# Nanobody design against a bacterial PqqD family protein

A phenylalanine on one strand of the target, a bacterial PqqD family protein, sat beneath several side chains of the starting nanobody. All structures and binding effects described here were computed, and none was measured.

Target: MAKGRGITLIQEISVSKRLTHLALSDDGFLFDTASGNTFTLNSSATFILRRLIEGRDRKEIAEELCRAYDTGEEIAMQDIDQFLQYLLDLELLPQKDQEKRP

Starting nanobody: QVQLQESGGGLVQAGGSLRVSCAASGRTLSTLLTAWFRQAPGKEREFLAAMLWDGRTFYGDSVRGRFTISRDYAKNSVDLQLDGLRPEDTAVYYCAAIDEKDANGFGSRYRYWGQGTQVTVSS

The two are predicted to dock like this:
């Protein structure tokens, strides 16, 4: 696999496509059009998700969190990673395992 | 406290249309998020469309452009117009709702469900 970047690009495209199904309001109300489910996010989660939907990467978001909340970059990256795991747990990001074998 | 009753299902030929209706009692539609789902045998339940309390609508990808959700305040119903039907649209169609106040809660789930109406599309 000399071009492992193809796998990474497919994963990023899959995440970007999934995010287009999320409708997020300014007060943290979130509607998932793939499932019909609703969610309520706090202000920092809303901040992060809006930037993910806009296509910003983790470093860009962490820099903005540091400025907005006066926090260290290491803590901001940890908060983003915890939030990404939360999205995975809620099935709001694609699982890497596209399993559904018949 | 909220009761939902679906109607309008039936047998239709491929390419045809049906209108399914979800009448709500116990609460007015302006206090509910109301959604349509379907489930075919052996498949997971699929989200089709939703009408929010403020009139915004959302559609699942598989039916966007073919199905149209609308509401009728006089009948207190949320209807789904099914156009361009195909055999793979054969399923039980369910109406579901959640109170507006509960839709802002963590992990909100549709609390009220109708019994479903069968739609069968023949070739």
């Amino acid at each position: 696999m000399a071009k492992g970047r193809g796998i990474t690009l497919i994963q990023e495209i899959s995440v970007s496509k999934r995010l287009t199904h999320l409708a997020l309001s300014d007060d943290g109300f979130l509607f998932d059009t793939a499932s019909g489910n609703t969610f309520t996010l706090n202000s920092s989660a809303t901040f992060i998700l809006r930037r993910l939907i806009e296509g910003r990467d983790r470093k860009e978001i962490a820099e903005e969190l540091c400025r907005a909340y006066d926090t260290g970059e290491e803590i901001a990256m940890q908060d983003i990673d915890q939030f990404l795991q939360y999205l995975l747990d809620l099935e709001l990001l694609p699982q890497k395992d596209q399993e559904k074998r018949p | 406290q909220v009761q939902l009753q679906e109607s309008g299902g039936g047998l239709v030929q491929a390419g045809g249309s049906l209108r399914v209706s979800c009448a709500a009692s116990g609460r007015t539609l302006s206090t509910l998020l109301t959604a349509w789902f379907r489930q075919a045998p052996g498949k997971e339940r699929e989200f089709l469309a939703a009408m929010l309390w403020d009139g915004r609508t959302f559609y699942g990808d598989s039916v966007r452009g073919r199905f149209t959700i609308s509401r009728d305040y006089a009948k207190n119903s949320v209807d789904l117009q099914l156009d361009g039907l195909r055999p793979e649209d054969t399923a039980v169609y369910y109406c579901a709702a959640i109170d507006e106040k509960d839709a802002n809660g963590f992990g909100s789930r549709y609390r009220y469900w109708g019994q479903g109406t069968q739609v069968t599309v023949s070739s």

Numbering runs sequentially along each chain, without an antibody scheme. That phenylalanine, target Phe31, lay against nanobody Leu33, Phe47, Ala50, Leu52 and Phe58. Each variant changed only the nanobody and was built on, and compared with, the running best.

## 1. Positions 103, 105 and 108

CDR3 received Ala103 to Val, Gly105 to Pro and Ser108 to Ala. Ala103 had a backbone hydrogen bond with target Thr38, while Gly105 grazed target Thr40 and Ser108 grazed Thr38.

The variant ranked far higher and became the running best. Val103 packed against target Phe29, Thr38, Phe39 and Thr40, and Pro105's backbone hydrogen-bonded to target Tyr86. Valine probably filled space that alanine left empty and proline may have stiffened the loop, though neither was tested alone.

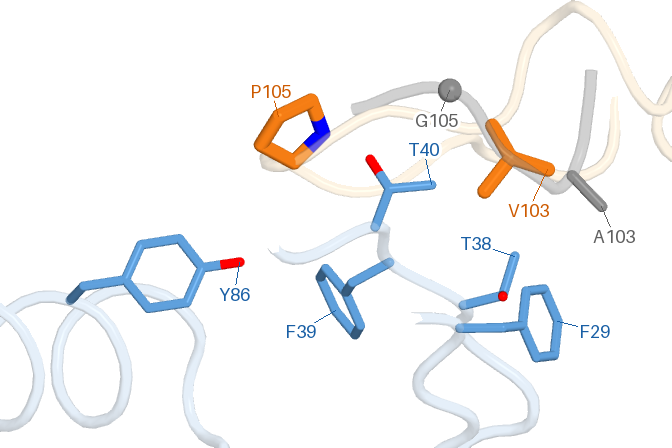
Ala103 to Val and Gly105 to Pro by target Phe29, Thr38 and Tyr86, with old side chains gray, new ones orange and target residues blue. Only one of the repeated predictions is pictured each time, with dashes for its possible hydrogen bonds; the discussion ignores those that don't recur across predictions.

## 2. Positions 52, 58, 103 and 110

This variant combined Leu52 to Ile and Phe58 to Leu in CDR2 with Val103 to Leu and Tyr110 to Pro in CDR3. Leu52, Phe58 and Val103 all touched target Phe29, and Tyr110 hydrogen-bonded to the backbone of target Gly36.

The calculation strongly disfavored it and could not place it reliably. Reshaping so much of the hydrophobic surface may have spoiled the fit.

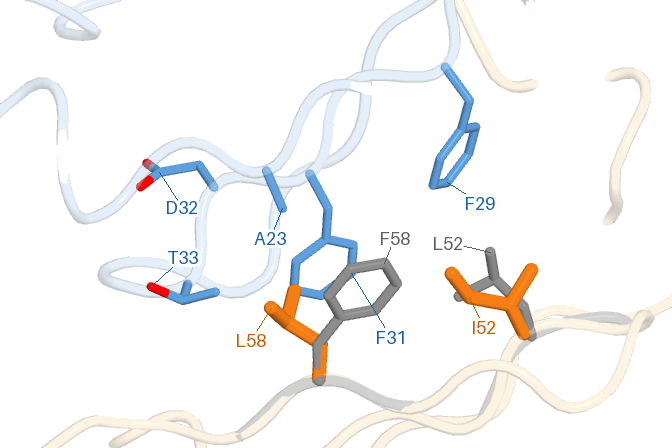
Phe58 to Leu and Leu52 to Ile, overlaid on the earlier pose near target Ala23, Phe29 and Phe31.

## 3. Positions 52, 104, 106 and 110

The substitutions were Leu52 to Gln, Asn104 to Thr, Phe106 to Tyr and Tyr110 to Ile. Leu52 rested on target Phe29 and Tyr110 on Gly36, Asn104 paired backbones with target Thr40, and Phe106 brushed target Phe39 and Leu90.

The set was predicted to be very harmful, leaving the binding geometry uncertain. Polar glutamine may have been a poor partner for Phe29's ring.

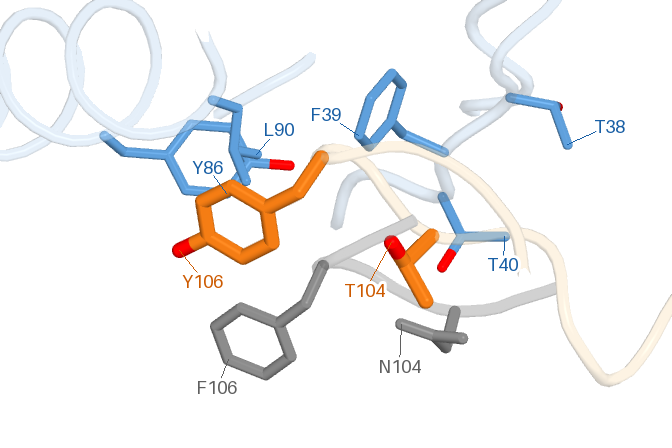
Phe106 to Tyr and Asn104 to Thr, overlaid on the earlier pose near target Phe39, Thr40 and Leu90.

## 4. Positions 105, 106, 107 and 110

CDR3 took Pro105 to Trp, Phe106 to Met, Gly107 to Phe and Tyr110 to Val. Pro105 and Tyr110 had hydrogen-bonded to target Tyr86 and Gly36 respectively, while Phe106 and Gly107 skimmed target Phe39.

This variant ranked far lower, with no dependable placement. Replacing proline and glycine with large rings could have changed the loop's shape.

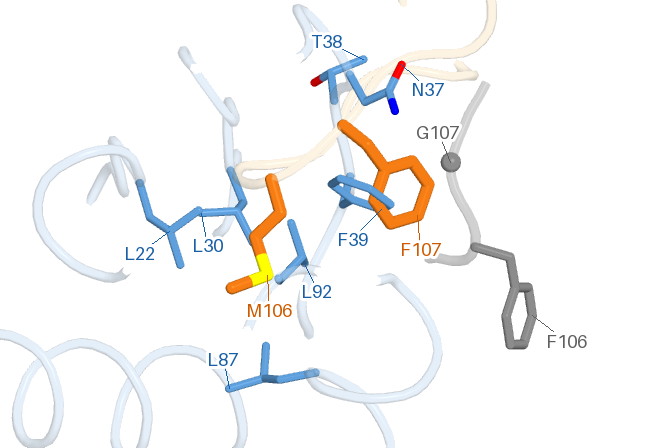
Phe106 to Met and Gly107 to Phe, overlaid on the earlier pose near target Asn37, Thr38 and Phe39.

## 5. Positions 52, 58, 107 and 109

Leu52 to Asp and Phe58 to Leu altered side chains lying on target Phe29. They came with Gly107 to Met, beside target Thr38 and Phe39, and Arg109 to Ser, which had no lasting contact.

The combination was heavily disfavored, and its position was unresolved. Burying a carboxylate against an aromatic ring is usually costly and may have contributed.

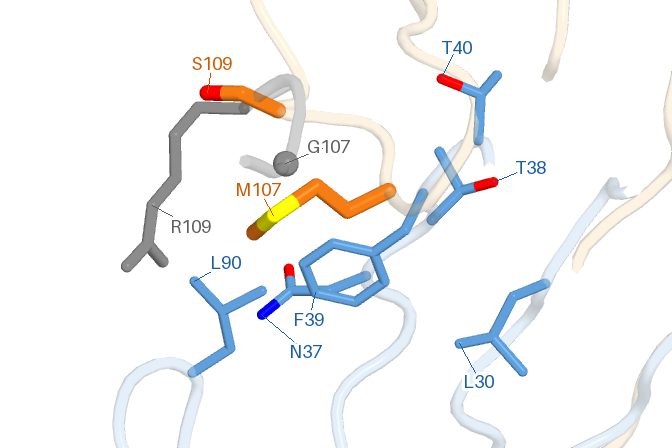
Gly107 to Met and Arg109 to Ser, overlaid on the earlier pose near target Asn37, Thr38 and Phe39.

## 6. Positions 103, 108 and 109

Val103 to Pro changed the residue nestled between target Phe29 and Thr40. Ala108 to His and Arg109 to Leu changed one that grazed target Thr38 and one without a steady partner.

These were predicted to be very harmful, and no trustworthy complex emerged. Proline may have distorted the backbone beside the target strand, or histidine may have crowded it.

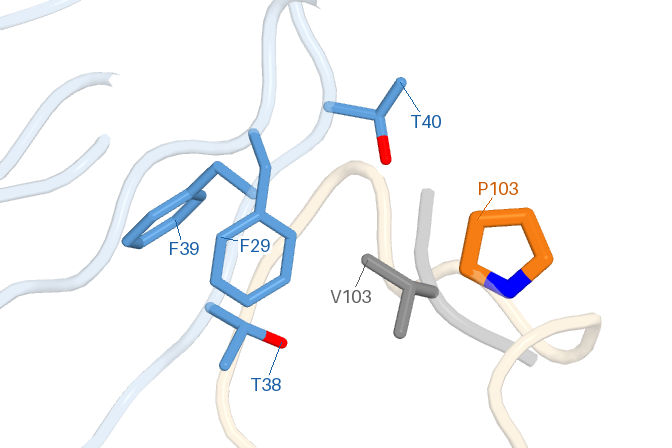
Val103 to Pro beside target Phe29, Thr38, Phe39 and Thr40.

## 7. Positions 56, 59, 98 and 104

This variant carried Arg56 to Ser, Tyr59 to Leu, Ile98 to Val and Asn104 to Gln. Arg56 had hydrogen-bonded to target Ser25 and formed a salt bridge with target Asp27. Tyr59 and Ile98 lightly touched target Thr33 and Thr38 respectively, and Asn104 paired with Thr40.

It ranked much lower and could not be positioned with confidence. Losing the positive charge near an acidic target loop was one plausible cause.

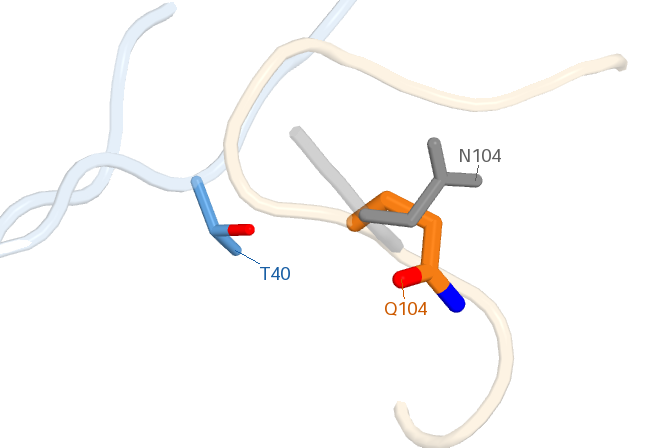
Asn104 to Gln, overlaid on the earlier pose beside target Thr40.

## 8. Positions 56, 58, 59 and 98

Arg56 to Asn and Phe58 to Arg replaced the partner of target Asp27 and a ring covering target Ala23, Phe29 and Phe31. Tyr59 to Phe and Ile98 to Thr changed marginal contacts.

The calculation strongly disfavored the variant and left its placement in doubt. The positive charge had effectively moved from an acidic neighborhood to a hydrophobic one, probably a poor exchange.

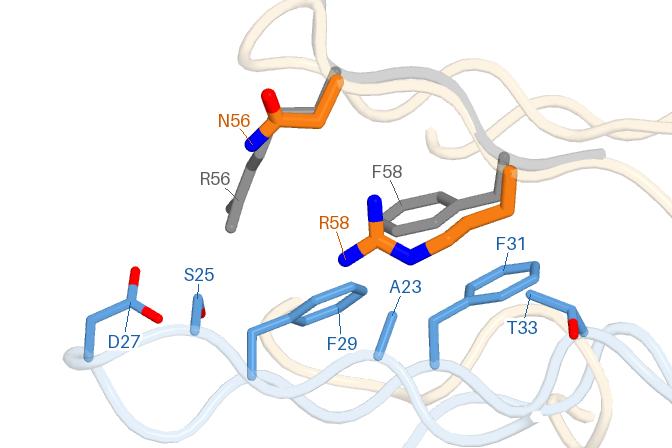
Phe58 to Arg and Arg56 to Asn, overlaid on the earlier pose near target Asp27, Phe29 and Phe31.

## 9. Positions 33, 56 and 109

Leu33 to Phe enlarged a CDR1 residue lying on target Phe31 and Thr38. Arg56 to Glu reversed the charge facing target Asp27, and Arg109 to Pro changed an unengaged position.

Together they ranked far lower. Phe33 additionally reached target Phe29, but Glu56 merely brushed target Ser25, and nanobody Phe47, Phe58 and Tyr110 each lost some packing. Repulsion from the acidic loop may have outweighed any gain from the ring.

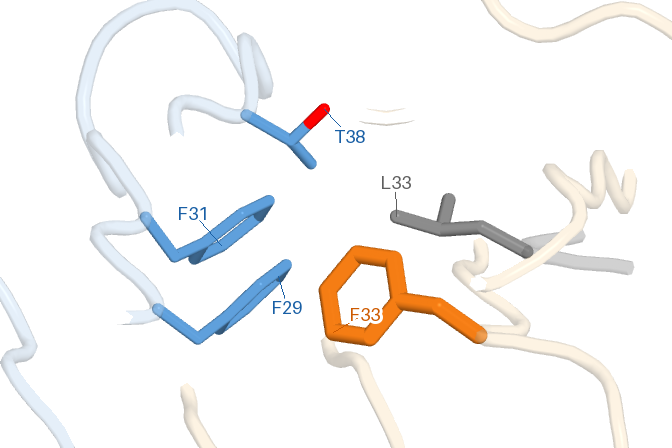
Leu33 to Phe against target Phe29, Phe31 and Thr38.

## 10. Positions 53, 98, 108 and 109

The substitutions were Trp53 to Tyr, Ile98 to Ser, Ala108 to Leu and Arg109 to Leu. Trp53 lay on target Phe29, Ile98 and Ala108 bordered target Thr38, and Arg109 had no regular partner.

The predicted effect was very harmful, with no reliable binding mode. A smaller ring may have uncovered Phe29, or leucine may have been too bulky at 108.

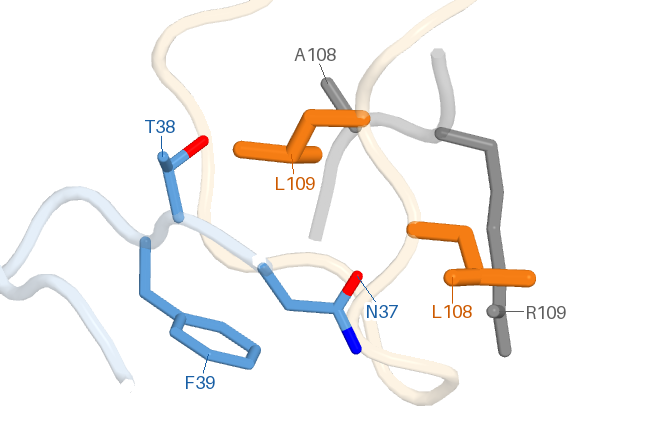
Arg109 to Leu and Ala108 to Leu near target Asn37, Thr38 and Phe39.

## 11. Positions 33, 109, 110 and 111

Leu33 to Phe was joined by Arg109 to Tyr, Tyr110 to Leu and Arg111 to Lys. Leu33 touched target Phe31 and Thr38, Tyr110 held target Gly36, and neither arginine made a steady contact.

The variant ranked higher and became the running best. Phe33 again reached target Phe29, and Tyr109 lay along target Ser35, Gly36 and Asn37. Leu110 packed on Phe31 and paired backbones with Gly36, while Lys111 stayed unengaged. Broader hydrophobic coverage probably helped, even though nanobody Arg56 lost its hydrogen bond to target Ser25.

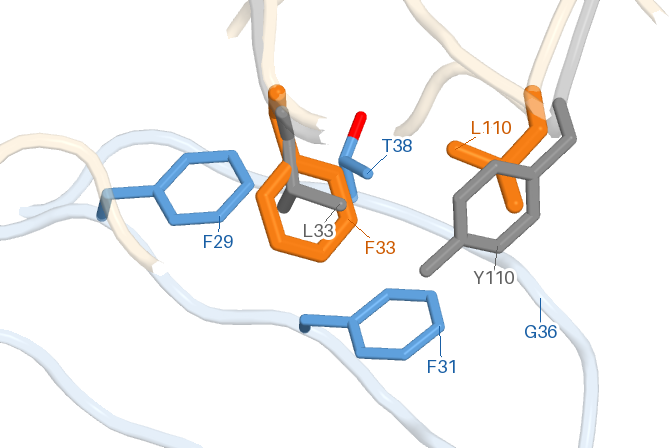
Leu33 to Phe and Tyr110 to Leu near target Phe29, Phe31 and Gly36, with the old binder overlaid on the new pose.

## 12. Positions 33, 35, 52 and 106

Phe33 to Tyr and Ala35 to Gly changed residues touching target Phe31. Leu52 to Ile altered packing on target Ala23, Leu24, Ser25 and Phe29, and Phe106 to Met altered a slight contact with target Phe39 and Leu90.

The calculation strongly disfavored this set and gave no convincing arrangement. A buried hydroxyl and a missing methyl could both have disturbed packing around Phe31.

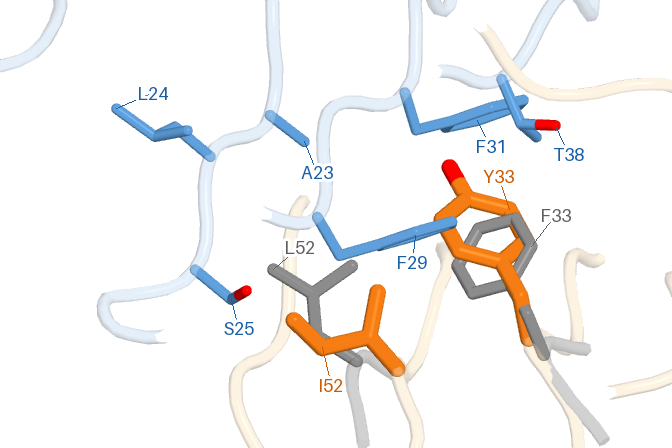
Phe33 to Tyr and Leu52 to Ile, overlaid on the earlier pose near target Ala23, Phe29 and Phe31.

## 13. Positions 52, 54, 103 and 106

This variant combined Leu52 to Trp, Asp54 to Leu, Val103 to Thr and Phe106 to Asp. Leu52 and Val103 flanked target Phe29, and Phe106 skimmed target Phe39. Asp54 hydrogen-bonded to the backbone of target Asp26 despite their like charges.

It ranked far lower. Trp52 kept leucine's partners, but Leu54 disengaged and Thr103 packed only on Phe29. Nanobody Ala35 and Ala50 also lost Phe31. The missing hydrogen bond and thinner packing probably both mattered.

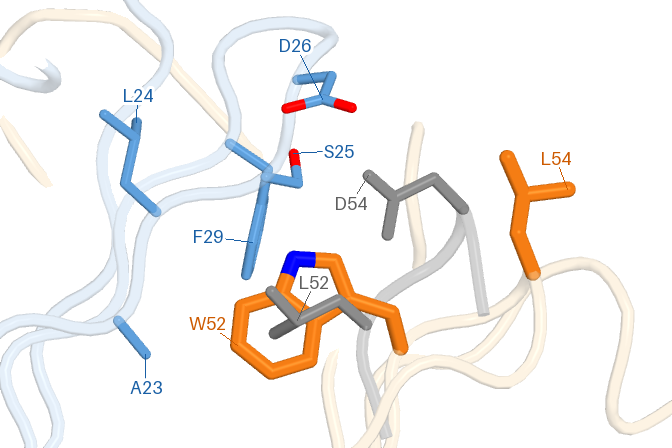
Leu52 to Trp and Asp54 to Leu beside target Ser25, Asp26 and Phe29.

## 14. Positions 100, 104 and 109

CDR3 received Glu100 to Lys, Asn104 to Thr and Tyr109 to Pro. Glu100 had no steady partner, Asn104 paired with target Thr40, and Tyr109 covered target Ser35 to Asn37.

The changes were predicted to be harmless but no improvement, so they were not kept. Thr104 preserved the backbone pairing, and Lys100 just reached target Asp27. Pro109 made only light contact, and nanobody Ala108 and Leu110 each lost a backbone hydrogen bond. The contacts did not explain why these losses cost so little.

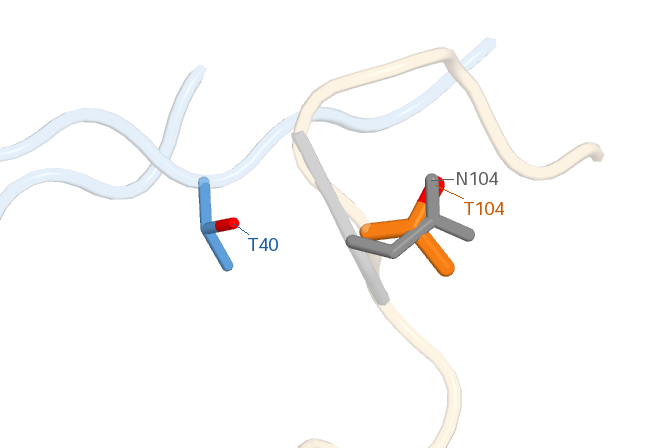
Asn104 to Thr beside target Thr40.

## 15. Positions 50, 103, 104 and 110

Ala50 to Ser and Leu110 to Val changed residues packed on target Phe31. Val103 to Ala and Asn104 to Tyr changed neighbors of target Thr40.

The variant was strongly disfavored, and its orientation remained uncertain. Shorter side chains at 103 and 110 may have left gaps over the target's rings.

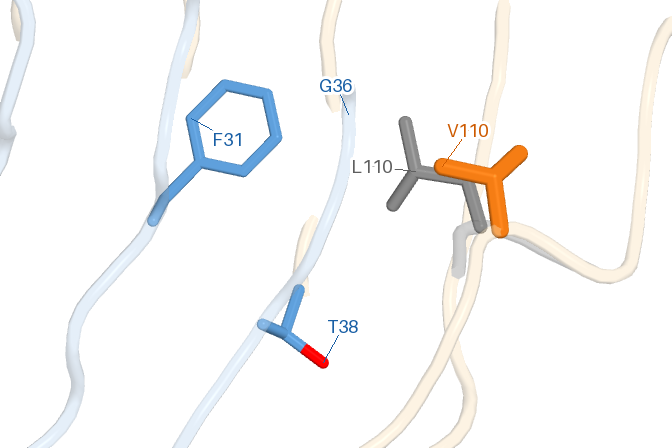
Leu110 to Val, overlaid on the earlier pose near target Phe31, Gly36 and Thr38.

## 16. Positions 33, 104, 105 and 106

Phe33 to Val shrank a side chain spanning target Phe29, Phe31 and Thr38. Asn104 to Tyr, Pro105 to Leu and Phe106 to Ile rebuilt the stretch facing target Thr40, Tyr86 and Leu90.

This was predicted to be very harmful, yielding no credible complex. Valine probably could not span both rings, and the loop may have loosened without proline.

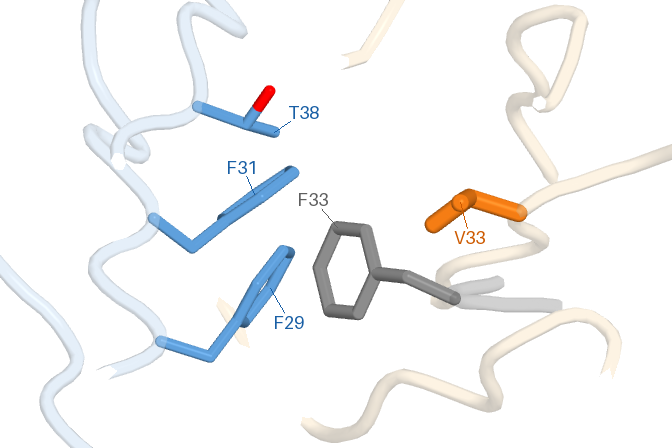
Phe33 to Val beside target Phe29, Phe31 and Thr38.

## What the predictions favor

The best design was variant 11, which retained the substitutions of variant 1 and ranked far higher than the start, with a confidently modelled interface.

Final nanobody: QVQLQESGGGLVQAGGSLRVSCAASGRTLSTLFTAWFRQAPGKEREFLAAMLWDGRTFYGDSVRGRFTISRDYAKNSVDLQLDGLRPEDTAVYYCAAIDEKDVNPFGAYLKYWGQGTQVTVSS

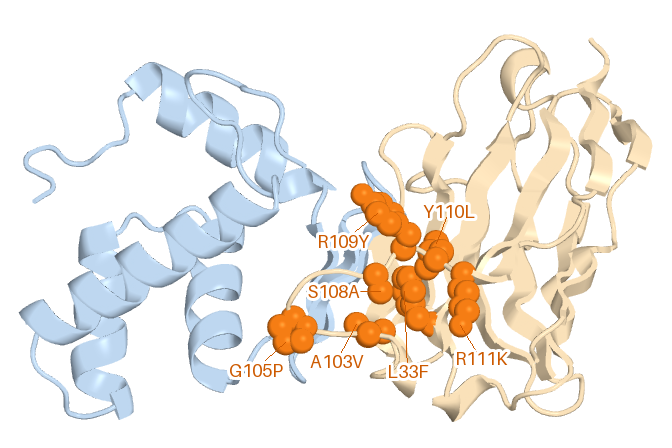
The final complex, with the target pale blue, the nanobody pale orange and side chains differing from the start as orange spheres.

Substitutions always came in groups, so preferences at single positions are inferences. The predictions favored close hydrophobic coverage of target Phe29 and Phe31, supplied by nanobody Phe33, Phe47, Leu52, Trp53, Val103 and Leu110 alongside the small Ala35 and Ala50. Nanobody Phe58 covered nearby target Leu22, Ala23 and Thr33.

They also favored a CDR3 whose backbone hydrogen-bonded along target Gly36 to Thr40 and to Tyr86, with proline at 105 and small residues at 107 and 108. Side chains at 104 and 109 appeared more negotiable. At the target's acidic loop, the favored design kept Asp54's hydrogen bond and a positive Arg56, which paired with target Asp26 in the final model.

The changes to avoid, on these predictions, were polar or charged groups over the two phenylalanines, reduced coverage of their rings, bulk at 107 or 108, and loss or reversal of the charge at 56.